Side chains at the interface of a minibinder and a GntR-type domain

The starting design is a 77-residue minibinder that rests its first two helices, and the loop between them, against an HTH gntR-type domain-containing protein from Arthrobacter.

Target sequence: MLIRLTPDNASPLHEQIAGAIRQGILEGSLVDGERLPAAKALGESLGVSLHTVLHAYQDLRGQGLIELRRGRGAVVTAPETASREHATRILDEAARQLAGLGLSTETTLALFRQRLDRGKAS

Starting binder sequence: DERLSPEEREDLKRRFTAAVFGWFESPEPGDEEADRAMARALDASLRNFTEALETGRISSKREALAAIDRLEDLLAQ

Folding the sequences together gives this model.
Amino acid sequence: MLIRLTPDNASPLHEQIAGAIRQGILEGSLVDGERLPAAKALGESLGVSLHTVLHAYQDLRGQGLIELRRGRGAVVTAPETASREHATRILDEAARQLAGLGLSTETTLALFRQRLDRGKAS
Amino acid sequence: DERLSPEEREDLKRRFTAAVFGWFESPEPGDEEADRAMARALDASLRNFTEALETGRISSKREALAAIDRLEDLLAQ
Repeated sequence: MLIRLTPDNASPLHEQIAGAIRQGILEGSLVDGERLPAAKALGESLGVSLHTVLHAYQDLRGQGLIELRRGRGAVVTAPETASREHATRILDEAARQLAGLGLSTETTLALFRQRLDRGKAS
Repeated sequence: DERLSPEEREDLKRRFTAAVFGWFESPEPGDEEADRAMARALDASLRNFTEALETGRISSKREALAAIDRLEDLLAQ
């Protein structure tokens, strides 16, 4: 797993770590069931504190992207590849259509979140 | 009853999180069913503690330290 950190970036280091792992999961370079490094070992490798790594791991766990397994630590939980590819095709089509409407990215994301939440309630 | 400062809240979350992740990361022989039960308990405890501090359901030092004591009791089993 290759993670590059930018210490003077506006993004906190824990967000950079979580973002890199999330990107690996979304791209398929980190697969369902794959172990992440022990938090202390990753911190030593990246030159950051254990707590910075644990903060990133907790963020990923709250997002449903990893789970904790006895003796394995943090383990990737990813949707099936076919489902991810199908969702990507849907989102690409939606993004293309929405680009013609002039909505800001922030407004578009807020509307999408609202629609997802309403769908769960229905 | 003293209220948690933001710094104290983050410190206690860090301690709780590190202890739980440490248990999951340790390769340790043990009874398979007891380990599964412990794993479920620790996973639930971490979620509950984190959410309780974030939402303010636990806002006093006494309540937070009681939760740490319960975690330590679980880890001693």

On the binder's first helix, Arg14 lies against target His51, Thr17 meets target Leu54 and Gln58, and Phe21 sits among target Leu54, Tyr57, Gln58 and Leu68. Binder Phe24 follows the target from Leu68 to Gly73, and binder Glu25 reaches target Ala38 and Ala39. Target Arg70 is held by binder Trp23, the loop residue Ser26, and Asp35 on the second helix. Farther along that helix, Asp43 forms a salt bridge with target Arg61, with binder Leu46 and Arg47 close by.

Every structure and every change in binding described here is computed, not measured. Each mutant is built on, and compared with, the best design so far.

1. Problem: What does p.Phe21Tyr + p.Glu54Arg do to the starting design? Solution: The pair is predicted to stabilize the complex, and both edits are carried forward. Binder Tyr21 keeps the ring's packing against target Leu54, Tyr57, Gln58 and Leu68 and adds a hydrogen bond to Gln58. Binder position 54, on the second helix, has no lasting target contact before or after. The new bond is a plausible cause, though neither edit is tested alone.

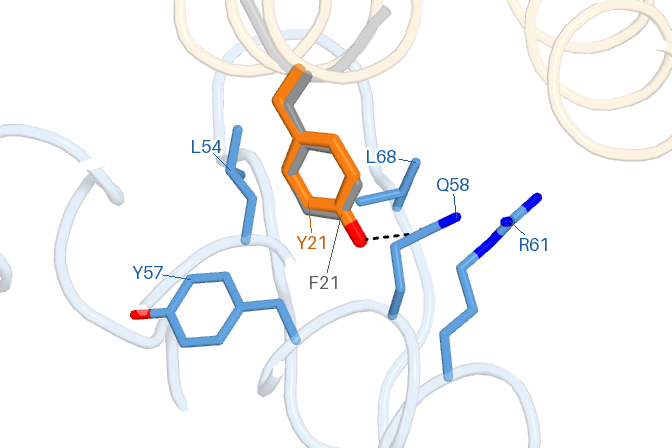
Binder edit p.Phe21Tyr, with the old side chain gray, the new one orange, and target Leu54, Tyr57, Gln58, Arg61 and Leu68 blue. Throughout, dashed lines are the polar contacts of just the one model drawn; the text follows the consensus of the predictions, so the two can differ.

2. Problem: How does p.Trp23Ala + p.Pro27Glu + p.Asp43Asn fare? Solution: It is predicted to destabilize the complex severely and is dropped. No reliable pose emerges, so the new contacts are unknown. The edits remove the binder ring lying against target Arg70 and the charge paired with target Arg61, while losing the proline may loosen the loop.

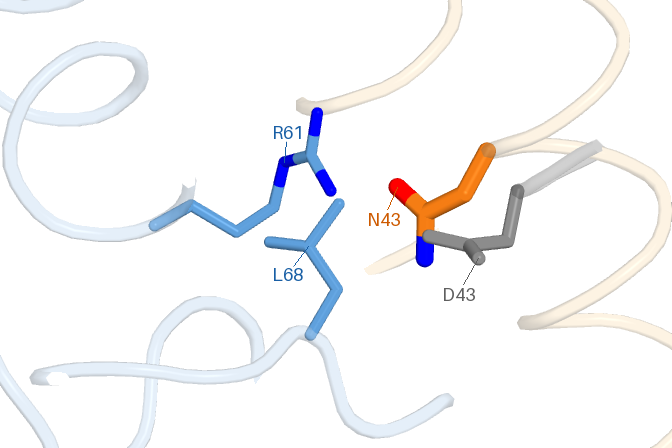
Binder edit p.Asp43Asn beside target Arg61 and Leu68.

3. Problem: What follows from p.Tyr21Leu + p.Trp23Ser + p.Pro27Gly? Solution: A large destabilization is predicted, and the mutant is set aside. It cannot be placed on the target with confidence. The binder gives up aromatic rings facing target Leu54 and Arg70 and gains a flexible glycine in its loop, any of which could contribute.

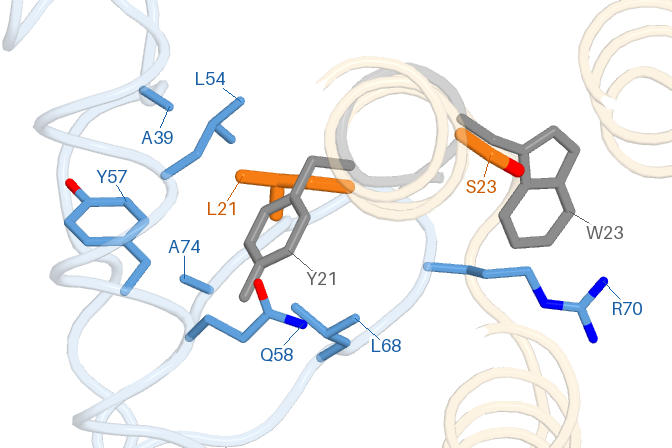
Binder edits p.Tyr21Leu + p.Trp23Ser with target residues including Leu54, Tyr57, Gln58 and Arg70.

4. Problem: What is the effect of p.Ser26Thr + p.Asp43Ser + p.Leu46Met? Solution: These edits are predicted to destabilize the complex and are not kept. Binder Thr26 preserves the backbone hydrogen bond to target Arg70, and Met46 settles against target Gln58, which leucine only grazed. However, binder Ser43 cannot form the salt bridge to target Arg61, and binder Arg47 loses its contact there too. The lost charge pair may outweigh the added packing.

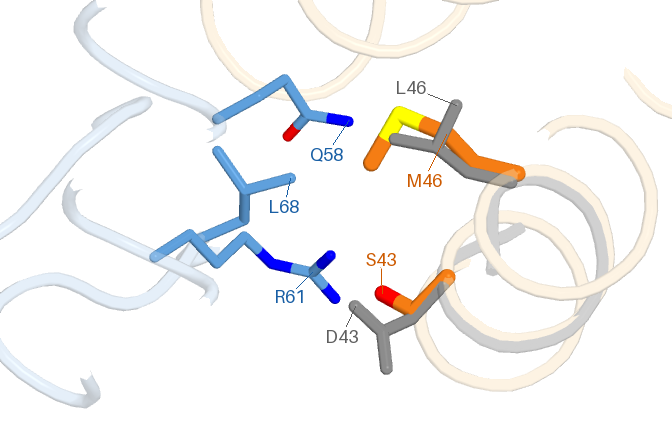
Binder edits p.Asp43Ser + p.Leu46Met near target Gln58, Arg61 and Leu68.

5. Problem: How does the complex respond to p.Arg15Ser + p.Phe24Tyr + p.Glu28Ser? Solution: The mutant is predicted to stabilize it and becomes the best design so far. Binder Tyr24 still lies against target Leu68 and Arg69, keeping backbone hydrogen bonds with Gly71 and Gly73 but losing the one with Arg72. Binder Ser28 touches target Arg70 as glutamate did, and position 15 makes no steady contact. Elsewhere, binder Ser26 gains a backbone bond with target Gly71, and binder Arg47 no longer sits by target Arg61. A better seated loop and less charge repulsion may explain the gain, which cannot be assigned to one edit.

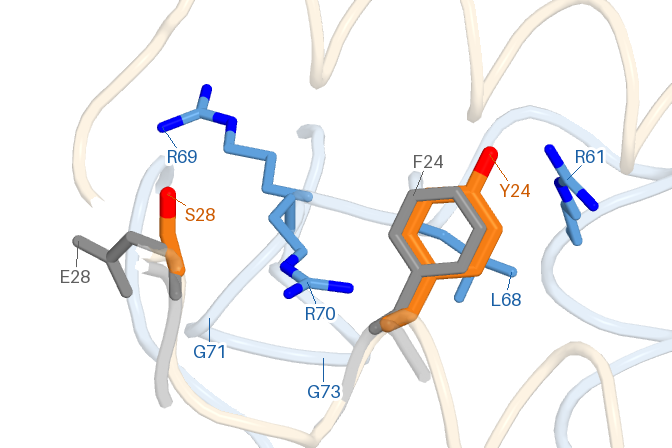
Binder edits p.Phe24Tyr + p.Glu28Ser with target Leu68, Arg69, Arg70, Gly71 and Gly73.

6. Problem: What does p.Tyr24Arg do alone? Solution: It is predicted to destabilize the complex greatly, so Tyr24 stays. The model finds no convincing bound arrangement. A flexible positive side chain replaces the ring beside target Leu68 and Arg69, probably a poor match for such an arginine-rich surface.

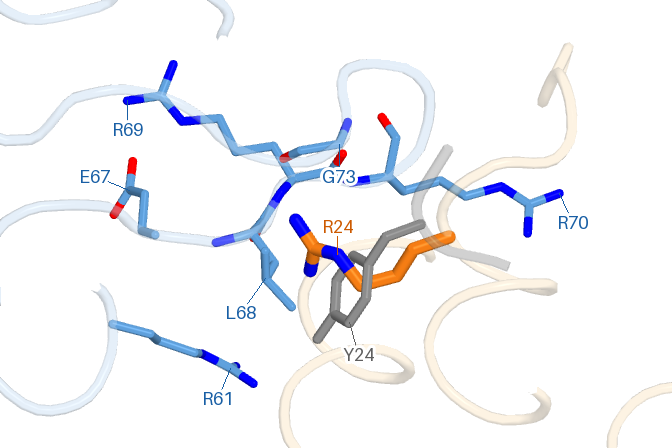
Binder edit p.Tyr24Arg, laid onto the earlier design's pose, near target Arg61, Leu68, Arg69 and Arg70.

7. Problem: What happens with p.Ser26Tyr + p.Asp35Lys? Solution: The prediction is a strongly destabilized complex, and neither edit is retained. The pose is uncertain. Binder Lys35 reverses the charge that paired with target Arg70, and a bulky Tyr26 might disturb the loop where serine bonded to target Arg70 and Gly71.

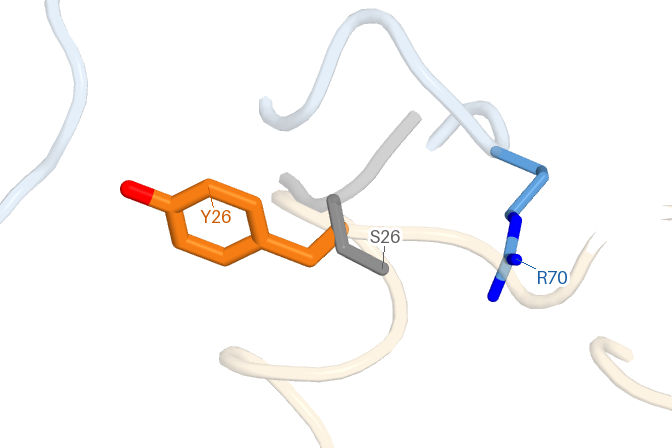
Binder edit p.Ser26Tyr, overlaid on the earlier design's pose, beside target Arg70.

8. Problem: How does p.Thr17Met + p.Tyr21Gly + p.Pro29Trp compare? Solution: This combination is predicted to destabilize the complex sharply and is discarded. It yields no trustworthy pose. Glycine removes the whole binder side chain that sat among target Leu54, Tyr57, Gln58 and Leu68. That loss is a likely cause, though added bulk at binder position 17 or loop position 29 could also matter.

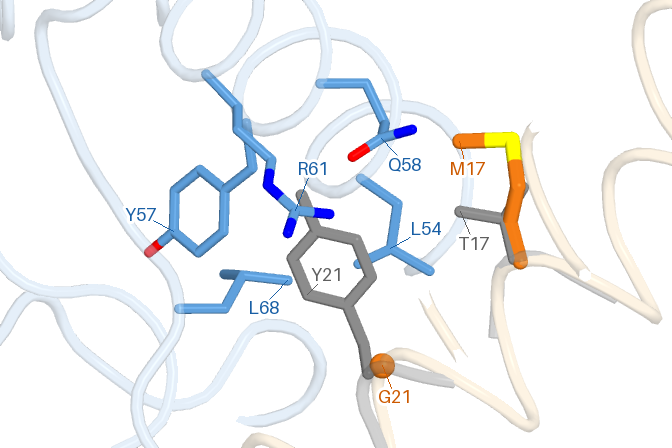
Binder edits p.Thr17Met + p.Tyr21Gly, placed on the earlier design's pose, with target Leu54, Tyr57, Gln58 and Leu68.

9. Problem: What comes of p.Tyr24Phe + p.Asp35Trp? Solution: Together they are predicted to destabilize the complex greatly, and both are dropped. Binder Phe24 keeps its packing and regains the backbone bond with target Arg72. Binder Trp35 only brushes target Arg70, so the salt bridge disappears, as do backbone bonds from binder Ser26 to target Gly71 and binder Pro27 to target Arg70. Since earlier designs accommodate Phe24, losing Asp35 is the likelier cause.

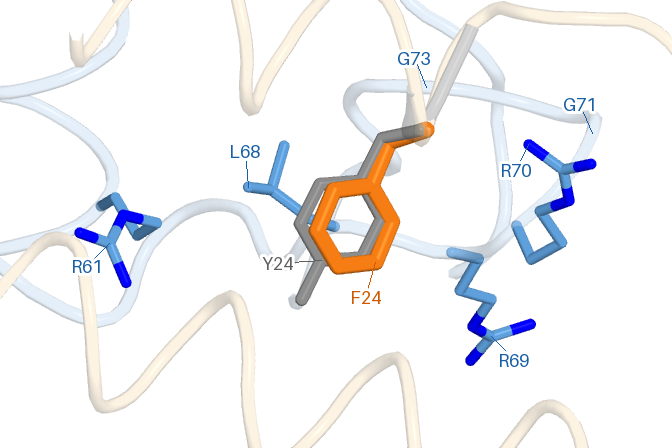
Binder edit p.Tyr24Phe against target Leu68, Arg69, Arg70, Gly71 and Gly73.

10. Problem: Where does p.Glu25Asn + p.Ser28Lys lead? Solution: The complex is predicted to be much less stable, and the edits are left behind. No dependable pose is available. Asparagine may be too short to reach the backbone of target Ala39 as binder Glu25 does, and binder Lys28 brings positive charge to a position that touched target Arg70.

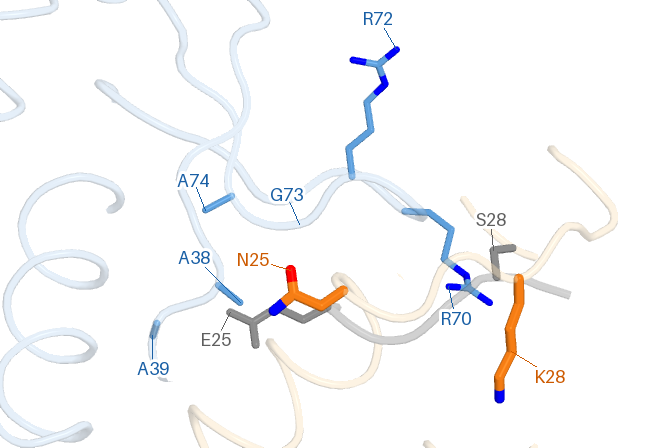
Binder edits p.Glu25Asn + p.Ser28Lys with target residues including Ala38, Ala39 and Arg70.

11. Problem: What is the result of p.Arg14Lys + p.Trp23Tyr + p.Pro27Lys? Solution: The mutant is predicted to destabilize the complex severely and goes no further. Its placement is unresolved. Binder Lys14 conserves the charge near target His51, but the other edits shrink the ring against target Arg70 and replace a rigid loop residue with a positive one. Either could unsettle the hold on that arginine.

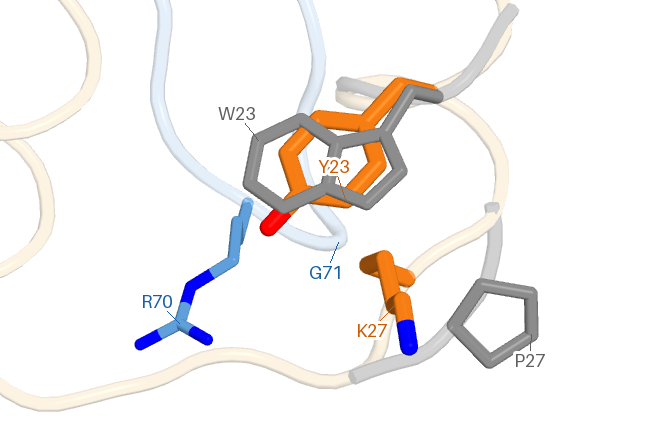
Binder edits p.Trp23Tyr + p.Pro27Lys beside target Arg70 and Gly71.

12. Problem: How does p.Trp23Val + p.Pro27Glu + p.Pro29Asp perform? Solution: Strong destabilization is predicted, leaving the best design so far unchanged. The contacts cannot be modelled reliably. Acidic residues might seem suited to target Arg70, but here they apparently cannot make up for losing the binder's tryptophan and two loop prolines.

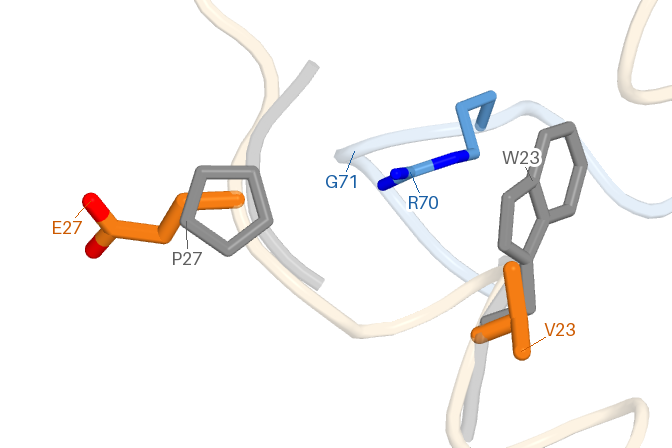
Binder edits p.Trp23Val + p.Pro27Glu near target Arg70 and Gly71.

13. Problem: What does p.Thr17Asn + p.Ser28Trp + p.Asp43Gln change? Solution: It is predicted to destabilize the complex by a wide margin and is rejected. Binder Asn17 leaves target Gln58 and scarcely reaches Leu54, while binder Gln43 offers target Arg61 a hydrogen bond in place of a salt bridge. Binder Trp28 still contacts target Arg70. The cost may be spread widely, since binder Tyr21 also loses target Gln58 and binder Ser26 loses its bond with target Gly71.

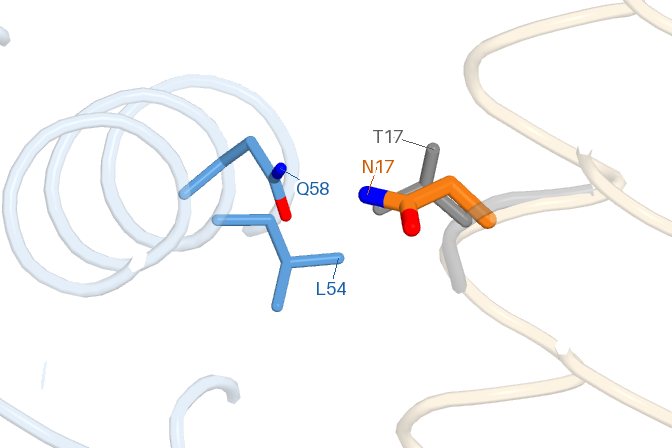
Binder edit p.Thr17Asn facing target Leu54 and Gln58.

14. Problem: What should be expected of p.Arg14Asn + p.Thr17Trp + p.Tyr24Leu? Solution: The set is predicted to destabilize the complex heavily and is not adopted. Binder Asn14 still meets target His51, and binder Trp17 extends its packing to target His55. However, binder Leu24 loses the backbone bond with target Gly73, and binder Tyr21 no longer rests on target Gln58. The added surface seems to come at the expense of existing contacts.

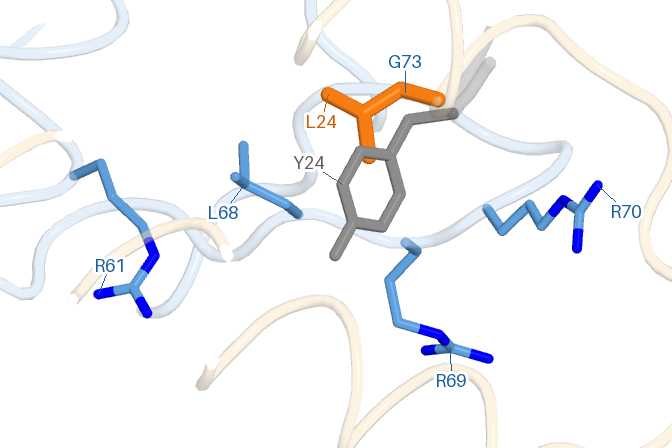
Binder edit p.Tyr24Leu with target Arg61, Leu68, Arg69, Arg70 and Gly73.

15. Problem: How does p.Tyr24Glu + p.Asp43Tyr turn out? Solution: A large loss of complex stability is predicted, so neither edit stays. The binder has no clear modelled position. Glutamate complements the target's local charge but lacks the ring that covered target Leu68 and Arg69, and binder Tyr43 cannot form a salt bridge with target Arg61. Both losses may count.

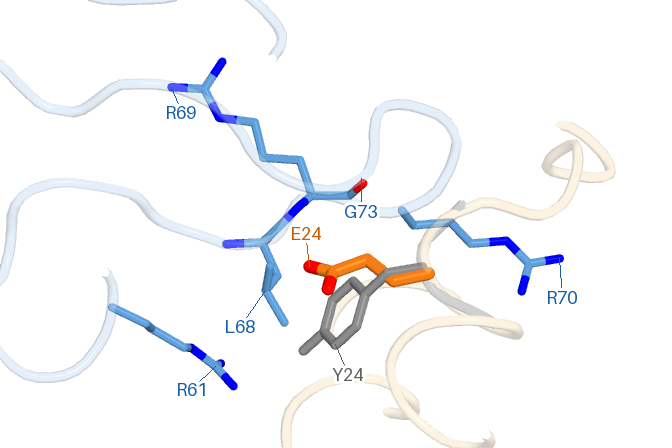
Binder edit p.Tyr24Glu, laid onto the earlier design's pose, beside target Arg61, Leu68 and Arg69.

16. Problem: What is the effect of p.Tyr21Met alone? Solution: This edit is predicted to destabilize the complex greatly, and tyrosine remains. Binder Met21 still touches target Leu54, Tyr57 and Leu68 but loses both the packing and the hydrogen bond with Gln58. Binder Thr17 also comes away from target Leu54. A flexible hydrophobic chain appears insufficient for this site.

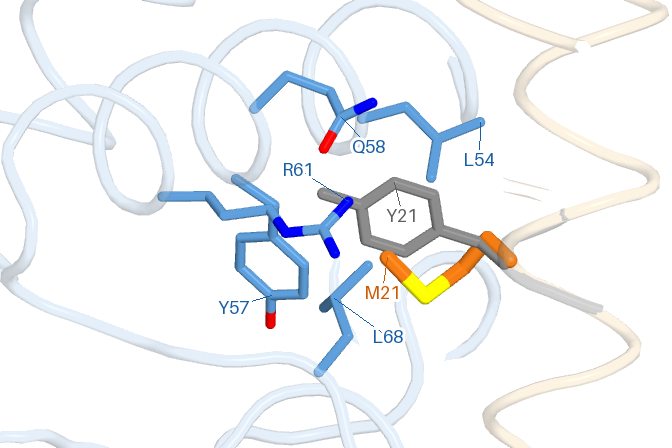
Binder edit p.Tyr21Met among target Leu54, Tyr57, Gln58, Arg61 and Leu68.

17. Problem: What follows from p.Ala18Asn + p.Asp43Asn? Solution: The pair is predicted to destabilize the complex and is set aside. On the binder's first helix, Asn18 presses against target Leu54, which alanine hardly reached. Binder Asn43 hydrogen-bonds to target Arg61, but the salt bridge is gone. The missing charge could be responsible, as could a polar amide placed against leucine.

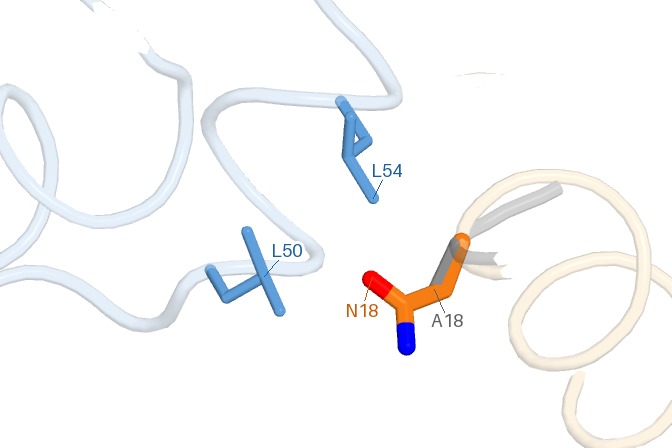
Binder edit p.Ala18Asn next to target Leu50 and Leu54.

18. Problem: How does p.Arg14Trp fare alone? Solution: It is predicted to stabilize the complex and is carried forward. Binder Arg14 touched only target His51, whereas Trp14 spreads across His51, Leu54, His55 and Gln58. The gain belongs to this edit, probably because the broad indole ring covers more of the target helix.

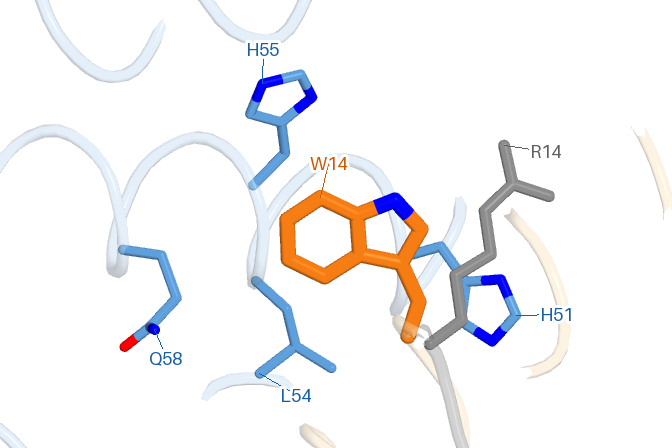
Binder edit p.Arg14Trp against target His51, Leu54, His55 and Gln58.

19. Problem: What does p.Tyr21Trp do alone? Solution: The edit is predicted to destabilize the complex, so Tyr21 is kept. Binder Trp21 retains contact with target Leu54, Tyr57, Gln58 and Leu68 and also reaches Ala74, but the hydrogen bond to Gln58 is lost. Tyrosine's size and hydroxyl seem to be worth more here than extra surface.

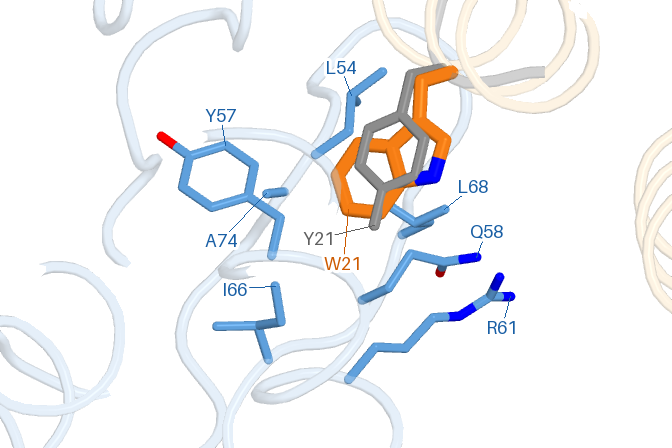
Binder edit p.Tyr21Trp with target residues including Leu54, Tyr57, Gln58, Leu68 and Ala74.

The best design overall is mutant 18, which carries p.Arg14Trp + p.Arg15Ser + p.Phe21Tyr + p.Phe24Tyr + p.Glu28Ser + p.Glu54Arg. Its interface is modelled with confidence, and it is predicted to form a far more stable complex than the starting design.

Final binder sequence: DERLSPEEREDLKWSFTAAVYGWYESPSPGDEEADRAMARALDASLRNFTEALRTGRISSKREALAAIDRLEDLLAQ

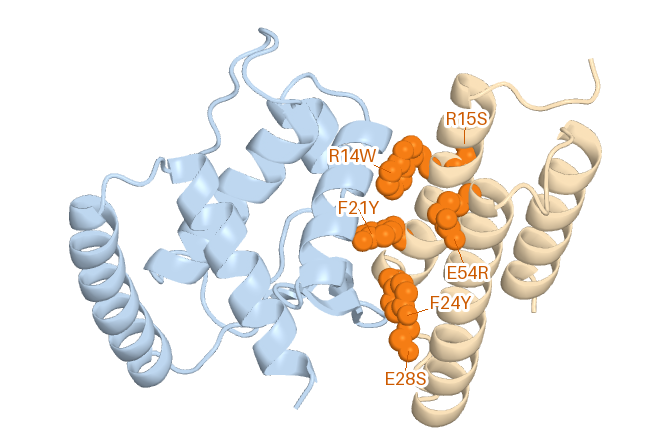
The whole final complex, with the target pale blue, the binder pale orange, and side chains that differ from the start as orange spheres.

Against the target helix bearing His51 to Gln58, the predictions favor a broad tryptophan at binder position 14 and, at 21, a tyrosine that both packs and hydrogen-bonds, with a compact Thr17 between them. At binder position 24 they favor an aromatic ring against target Leu68 and Arg69, with backbone bonds to the adjoining target loop.

The remaining preferences rest on combined edits and are less certain. The predictions favor acidic binder residues: Asp35 for target Arg70, Asp43 for target Arg61, and Glu25 for the backbone of target Ala39. They also favor keeping binder Trp23 and the Ser26, Pro27 and Ser28 loop around target Arg70 and Gly71, although Trp23 and Pro27 are only ever changed together. They argue against adding positive charge near the target's arginines, neutralizing the salt bridges, removing the aromatic rings, or gaining bulk at the cost of an existing hydrogen bond.